A minibinder for a Bacteroidota polyketide cyclase-family protein

A methionine on one of the target's loops sits among aromatic and aliphatic side chains from the binder, at one edge of a largely hydrophobic site. The target is a Bacteroidota protein of the polyketide cyclase / dehydrase and lipid transport family, and the binder is a 69-residue miniprotein. All structures and changes in binding described here are computed predictions, not measurements.

Target sequence: MGPTYYDMKKQISTSIRIETSPKVIWDILIDFNAYPEWNPFIRSISGKLTLGAKLKVALMGMNFKPQIMELIPNKSFIWLGHLGMKGLFDGEHKFHVIDNGDGSSTFEQSERFSGILVRLFSSSLDKNTKNGFIEMNEKLKLRAEHRSLSNDK

Starting binder: GPTLEEMREVTRKFLRLAGVDPDKVDSDEPFDREAHLAALEKLSPEEKRILAAALAYAMYGGNPSLLSQ

That methionine is the target's Met85, met by binder Val20, Phe31 and His36. The binder's second helix lies against target Tyr6 and Ile116, while its third runs past target Leu120 and Phe121 toward Phe41. Every substitution is in the binder, and each design is compared with the parent sequence, meaning the best one so far.

Is Leu40→His likely to hurt the interaction with the target?

Result: Yes, it is predicted to hurt badly. Leu40, on the second helix, rests against target Tyr6, Ile116 and Leu117. With histidine there, no reliable binding arrangement emerges. A polar ring is probably a poor substitute for leucine among these greasy neighbours.

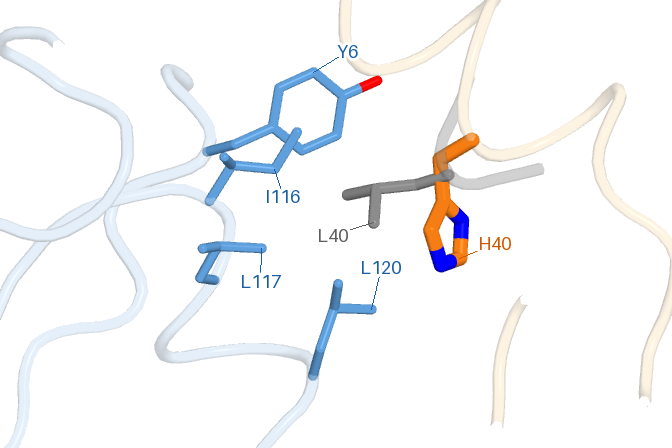
Leu40→His is shown near target Tyr6, Ile116, Leu117 and Leu120, with the old side chain gray, the new one orange and target residues blue. Here and below, any dashes link polar atoms that lie close in one sampled model; only those that persist from model to model count as bonds in the text.

Do Leu37→Pro, Leu40→Gly, Ala52→Ser and Tyr60→Phe together impair binding?

Result: Yes, predicted binding is severely impaired, and the binder's placement becomes uncertain. Proline and glycine both tend to destabilise helices, and they replace leucines that meet target Tyr6 and Ile116. Phe60 also lacks the hydroxyl of a tyrosine that hydrogen-bonds to the backbone of target Thr129. Any of these could contribute.

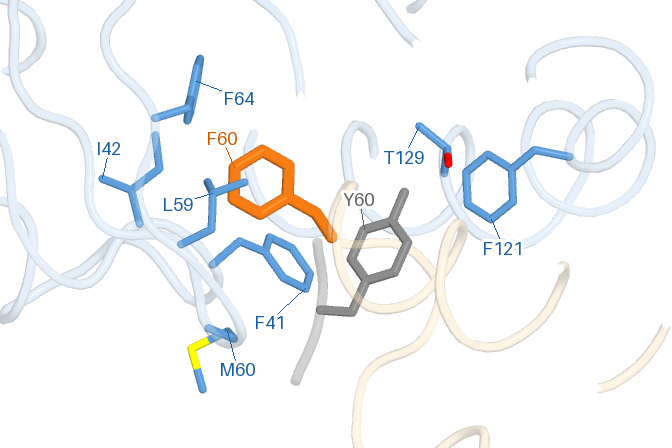
Tyr60→Phe is laid onto the earlier pose near target Phe41, Phe121 and Thr129.

If we introduce Leu40→Lys and Gly61→Phe, does binding go down?

Result: Yes, it is predicted to drop sharply, with no dependable model of the complex. Lysine brings a charge to the hydrophobic patch around target Leu117. Binder Gly61, in the loop after the third helix, only grazes target Met60, and a large ring may not fit there.

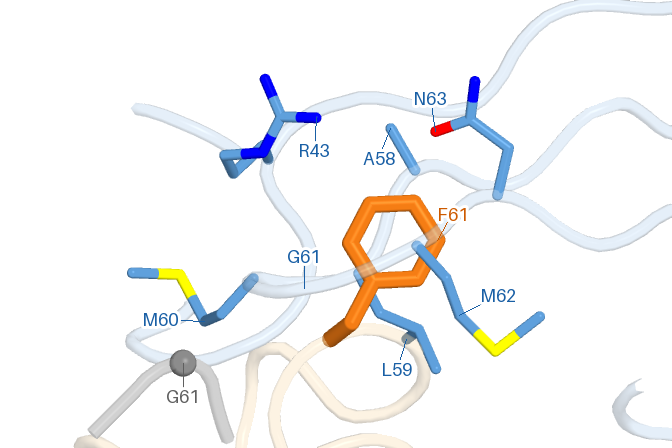
Gly61→Phe is laid onto the earlier pose near target Met60, Gly61 and Met62.

How do Asp26→Asn and Gly61→Val affect recognition of the target?

Result: Predicted recognition suffers, and again the binder has no trustworthy placement. Loop residue Asp26 has no lasting contact to lose, so the contacts explain little. Glycine permits backbone angles that valine resists, which may matter at the helix end.

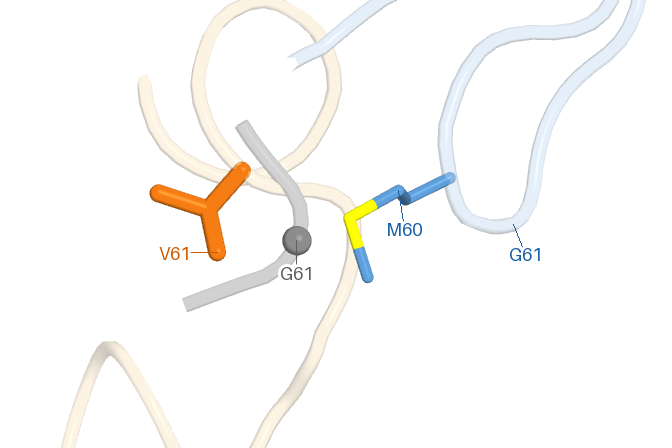
Gly61→Val is shown beside target Met60 and Gly61.

Up, down or flat: how does Tyr60→Trp affect binding?

Result: Up, in the prediction. Tyrosine, at the end of the third helix, touches target Phe41, Asn128 and Thr129. Tryptophan keeps Phe41 and Thr129, hydrogen-bonds to the latter, and reaches on to Gly132, Phe133 and Met136. Its broader ring appears to fill a hydrophobic pocket more completely. This design becomes the parent sequence.

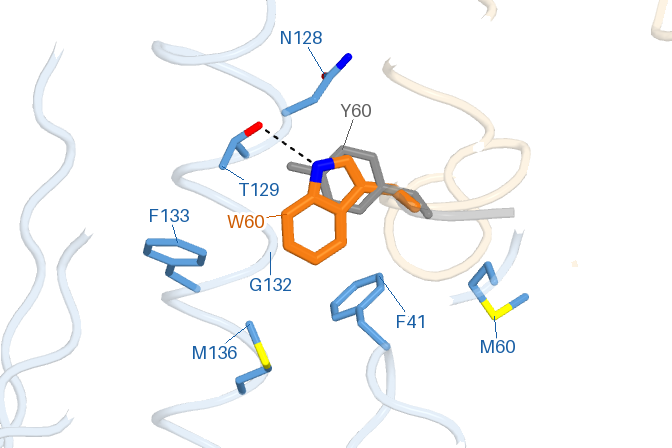
Tyr60→Trp is shown among target Phe41, Thr129, Gly132, Phe133 and Met136.

Are Trp60→Phe and Asn63→Asp likely to hurt the interaction?

Result: Yes, they are expected to hurt greatly, and no convincing complex forms in the model. Phenylalanine is smaller than tryptophan and cannot hydrogen-bond to target Thr129 through its side chain. Binder Asn63 has no stable contact, though the new charge on its loop could also matter.

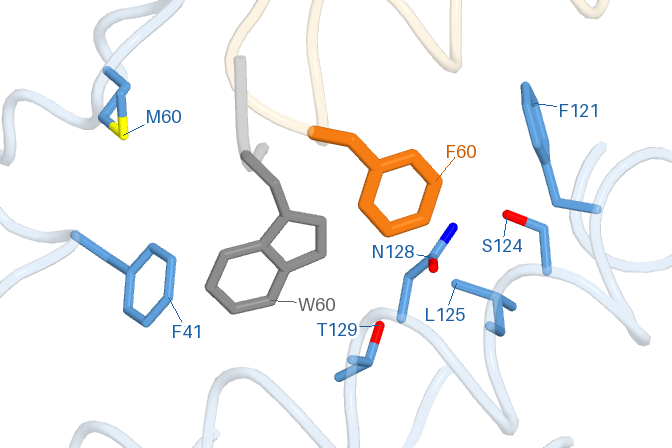
Trp60→Phe is shown near target Phe41, Asn128 and Thr129.

Does Trp60→His impair binding?

Result: Yes, predicted binding is heavily impaired, leaving the binder's position unresolved. Histidine can donate a hydrogen bond, but it is small and polar. This lone substitution suggests that the pocket by target Phe41 and Phe133 needs hydrophobic bulk.

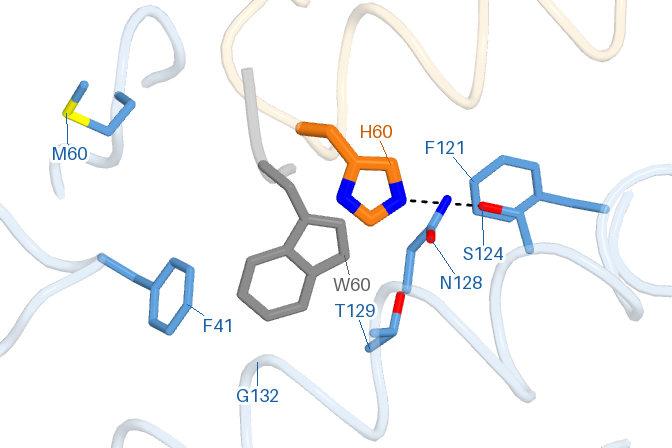
Trp60→His is shown near target Phe41, Thr129 and Gly132.

With Leu15→Tyr, Ser27→Glu, Leu55→Tyr and Met59→Ile, does binding go down?

Result: No, it is predicted to go up. Tyr15, on the first helix, reaches target Met85, where leucine made no regular contact. Glu27 keeps a backbone hydrogen bond to target His82 and adds contact with Gly84. On the third helix, Tyr55 retains target Leu117 and Phe121 and extends to Leu83 and Phe89, while Ile59 trades target Phe89 and Phe121 for Leu59, keeping Leu83. Wider hydrophobic coverage is a plausible reason, though the credit cannot be divided. All four enter the parent sequence.

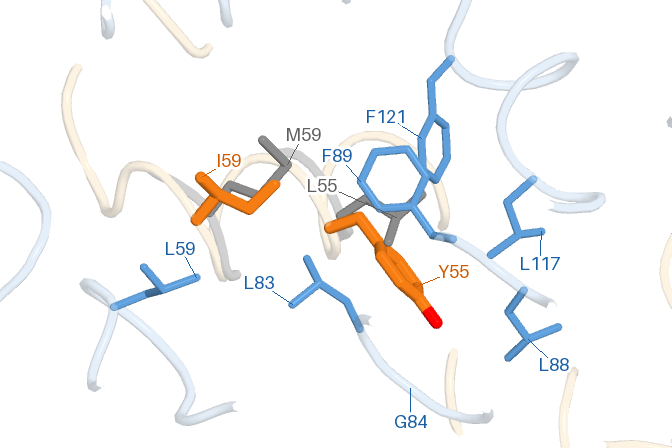
Met59→Ile and Leu55→Tyr are shown against target Leu59, Leu83, Phe89, Leu117 and Phe121.

What do Ile59→Leu, Asn63→Trp, Leu66→Gly and Gln69→Asp do to recognition?

Result: Predicted recognition looks essentially the same, and the parent sequence stays. The new leucine keeps target Leu83 and exchanges target Leu59 for Phe89. Gly66 gives up contacts with target Phe41, Asn128 and Asn131, while Trp63 and Asp69 find no lasting partner. The binder's tail seems to contribute little, unless opposing effects cancel.

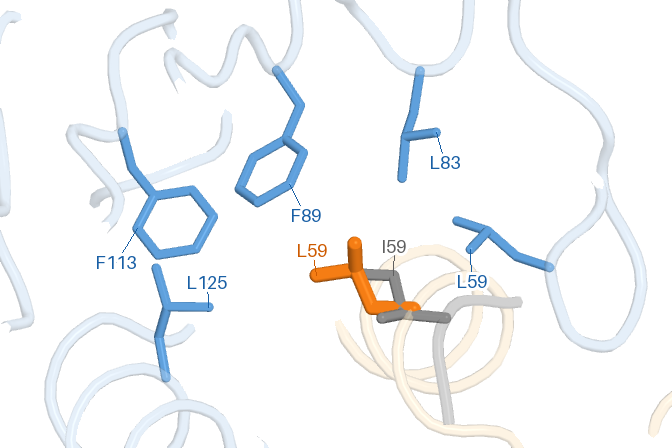
Ile59→Leu is shown near target Leu59, Leu83 and Phe89.

Is binding up, down or flat with Leu40→Phe?

Result: Far down, by prediction. Leucine lies against target Tyr6 and Leu117, whereas phenylalanine meets Leu120 instead, and binder Lys48 loses its own contact with that residue. Being hydrophobic is evidently not enough here, and shape probably matters too.

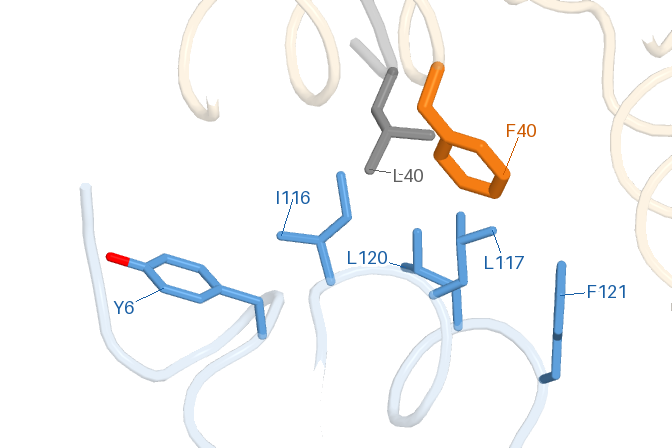
Leu40→Phe is shown near target Tyr6, Leu117 and Leu120.

Would Ile59→Trp hurt the interaction?

Result: Yes, it is predicted to hurt a great deal. Tryptophan leaves target Leu59, keeps Leu83, and reaches Phe89, Gly91, Glu111 and Phe113. Meanwhile binder Ala58 loses its backbone hydrogen bond with target Gly61, and binder Arg33 loses contact with target Ile116. The ring may be too large to let the binder sit properly, so touching more residues need not help.

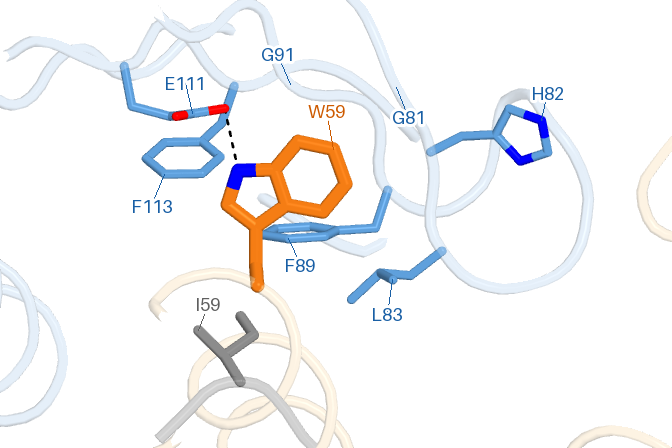
Ile59→Trp is shown among target Leu83, Phe89, Gly91, Glu111 and Phe113.

Do Ile59→Ala and Trp60→Phe impair binding?

Result: Yes, modelled binding is impaired. Ala59 touches target Phe89 but no longer Leu59 or Leu83. Phe60 sits against target Leu125, Asn128 and Thr129, giving up Phe41, Gly132, Phe133 and Met136. Both smaller side chains probably leave space unfilled.

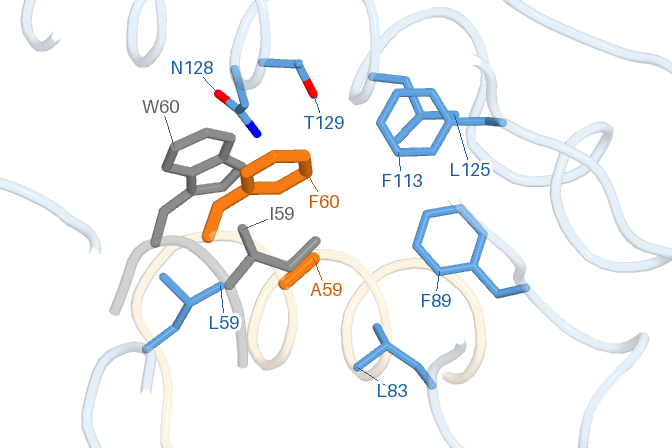
Trp60→Phe and Ile59→Ala are shown near target Leu59, Leu83, Phe89, Leu125 and Thr129.

If we introduce Glu29→Arg and Phe31→Ala, does binding go down?

Result: No, predicted binding rises. Both positions lie in the loop before the second helix. Glu29 only brushes target Met85 and Lys86, but Arg29 rests on Met85 and forms a backbone hydrogen bond with Lys86. Ala31 sheds most of phenylalanine's contacts, keeps target Leu88, and also bonds to the Lys86 backbone. Binder Glu27 now reaches target Phe64 and Lys65, though the second helix loses contact with target Tyr6. Removing the ring may let the two backbones approach, but neither substitution is tested alone. Both join the parent sequence.

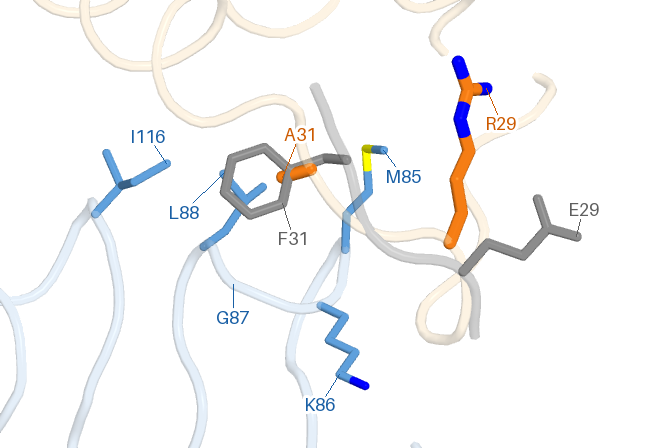
Phe31→Ala and Glu29→Arg are shown beside target Met85, Lys86 and Leu88.

How is recognition affected by Arg29→Pro and Leu40→Met?

Result: Predicted recognition suffers greatly, and the binder shifts on the target. Proline, which has no backbone NH, loses the hydrogen bond with target Lys86 and the contact with Met85. Met40 only skims target Leu117, which binder Phe14 also leaves. Two separate parts of the interface loosen, so either substitution could be responsible.

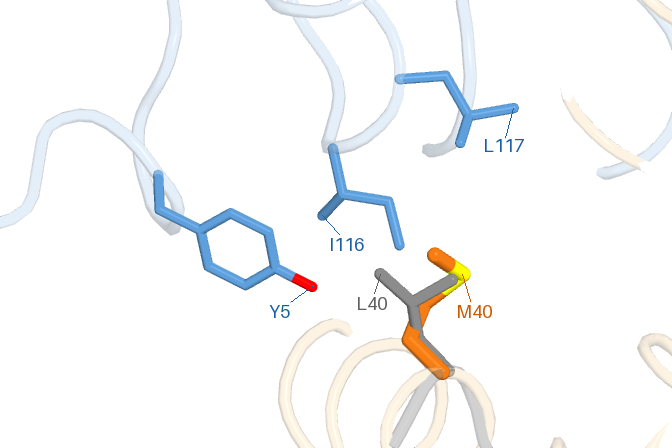
Leu40→Met is shown near target Tyr5, Ile116 and Leu117, with the old binder laid onto the new pose.

Up, down or flat: what happens with Arg29→Glu and Trp60→Phe?

Result: Down, according to the model. Glu29 preserves arginine's contact with target Met85 and its backbone bond with Lys86, so neither depends on a positive charge. Phe60 loses target Gly132, Phe133 and Met136. That makes the smaller ring the likelier cause, although binder Glu27 also slips away from target Phe64.

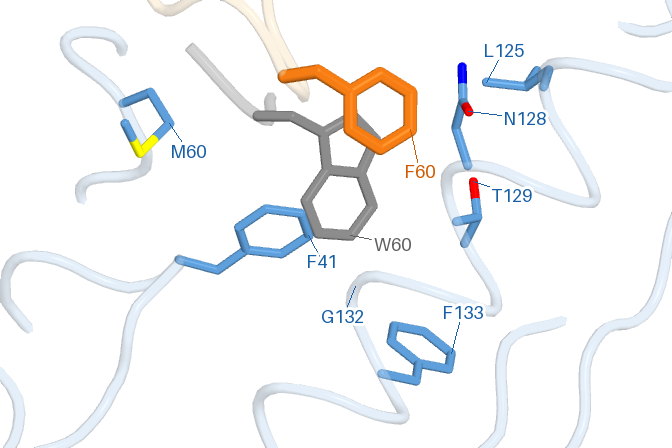
Trp60→Phe is shown near target Phe41, Leu125, Thr129 and Phe133.

Are Val25→Ala, Glu27→Asn, Lys48→Gln and Gly61→Pro likely to hurt the interaction?

Result: Yes, the predicted loss is large. Ala25 leaves target Gly84, and Asn27 keeps only faint contact where glutamate hydrogen-bonds to the backbones of target Lys65, Gly84 and Lys86. Gln48 still meets target Leu120. Pro61 gains target Phe41 and Met60, but binder Ala58 loses its backbone bonds to target Gly61 and Met62. The lost hydrogen bonds probably outweigh the added packing.

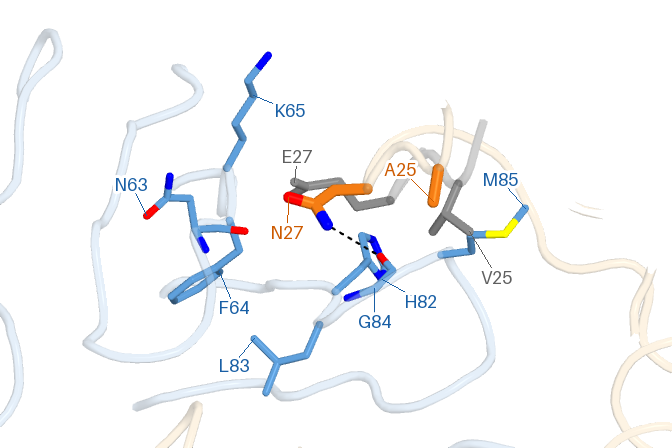
Glu27→Asn and Val25→Ala are shown near target Phe64, Lys65, His82, Gly84 and Met85.

Do Pro30→Gln, Tyr55→Trp, Ala58→Leu and Leu66→Glu impair binding?

Result: Yes, computed binding weakens. Gln30 gains a hydrogen bond to the backbone of target Lys86, and Trp55 keeps tyrosine's contacts while adding target Leu88. Position 66 has no lasting partner before or after. Leu58, however, loses alanine's backbone bonds with target Gly61 and Met62, suggesting that a larger side chain holds this helix away from the target loop.

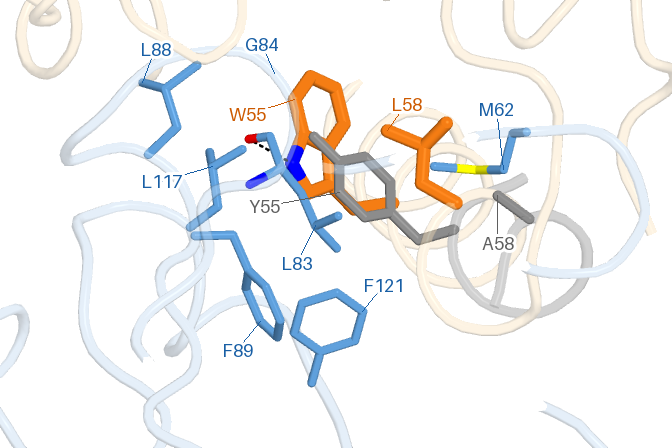
Tyr55→Trp and Ala58→Leu are shown near target Met62, Leu83, Leu88, Phe89 and Phe121.

With Ala31→Leu, Leu37→Ala, Tyr55→Asn and Ile59→Val, does binding go down?

Result: Yes, it is predicted to fall steeply. Leu31 adds target Met85 and Gly87, but Ala37 hardly reaches target Ile116. Asn55 loses target Leu117 and Leu83, including the hydrogen bond to the Leu83 backbone, and Val59 leaves Leu83 too. Shrinking these side chains together probably hollows out the hydrophobic centre of the interface.

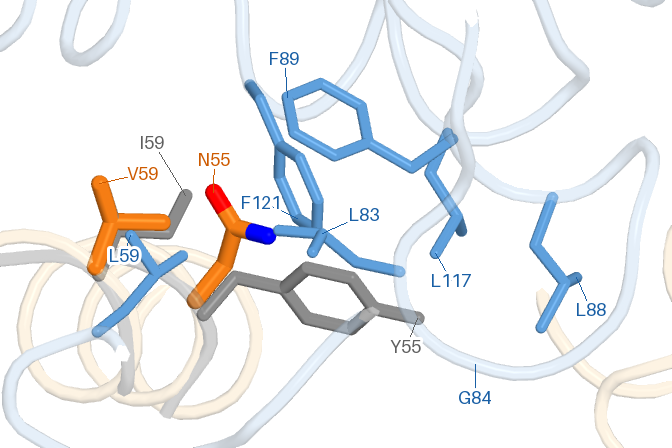
Tyr55→Asn and Ile59→Val are shown near target Leu59, Leu83, Phe89, Leu117 and Phe121.

What effect do Val20→Ile, Glu27→Gln, Arg33→Ile and Ile59→Phe have on recognition?

Result: Predicted recognition suffers severely. Ile20 still meets target Met85, but Gln27 loses glutamate's hydrogen bonds and touches only target Gly84. Ile33, on the second helix, packs against target Tyr6 and Ile116 but cannot replace arginine's salt bridge with Asp7. Phe59 reaches toward target Phe113, as tryptophan does, and binder Tyr55 loses its bond to the target's Leu83 backbone. Lost polar contacts and crowding may both contribute.

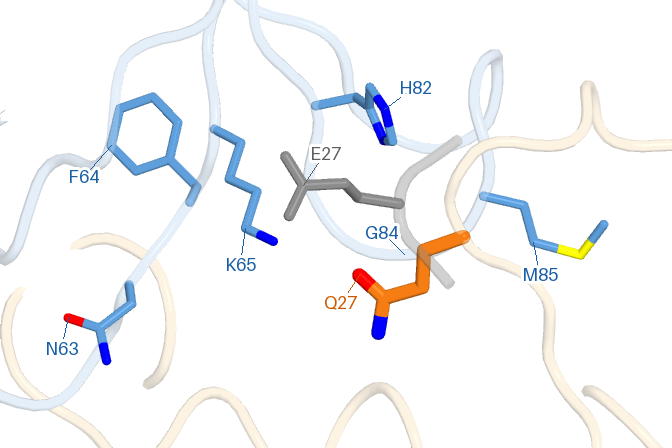
Glu27→Gln is shown near target Phe64, Lys65, His82 and Gly84.

The best design overall carries Leu15→Tyr, Ser27→Glu, Glu29→Arg, Phe31→Ala, Leu55→Tyr, Met59→Ile and Tyr60→Trp. It is predicted to bind far better than the starting binder, with a confidently modelled interface.

Final binder: GPTLEEMREVTRKFYRLAGVDPDKVDEDRPADREAHLAALEKLSPEEKRILAAAYAYAIWGGNPSLLSQ

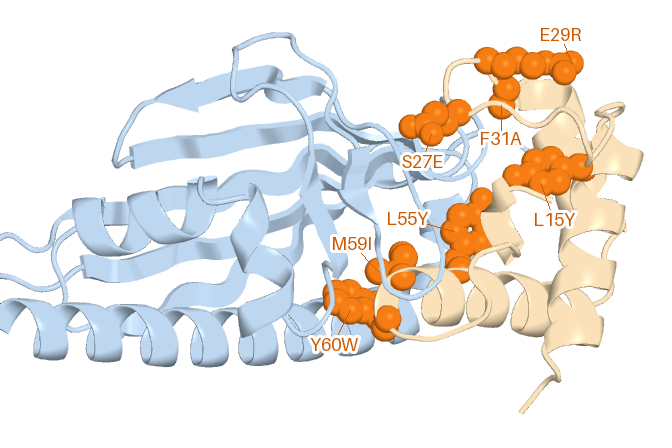
The final complex is shown with the target pale blue, the binder pale orange and side chains that differ from the start as orange spheres.

What does this target want from a binder? The predictions favor tryptophan at binder position 60, filling the pocket by target Phe41, Phe133 and Met136, and leucine at position 40, against target Leu117. They favor a medium aliphatic side chain at 59, isoleucine or perhaps leucine, and tyrosine at 55 to span target Leu83, Phe89 and Phe121. Single substitutions support the choices at 40, 59 and 60, while the other preferences are inferred from combined changes.

Around target Met85, the predictions favor Tyr15 and a close-fitting binder loop, with Glu27, Arg29 and a small Ala31 making backbone hydrogen bonds. The best design also keeps binder Ala58 snug against target Gly61 and Met62, and salt bridges from binder Asp28 and Arg33 to target Lys54 and Asp7 respectively. The changes to avoid, on this computed evidence, are smaller rings at 60, replacements for Leu40, aromatic bulk at 59 and, less certainly, substitutions at binder Ala58 or Gly61 that disturb the pairing of the two backbones.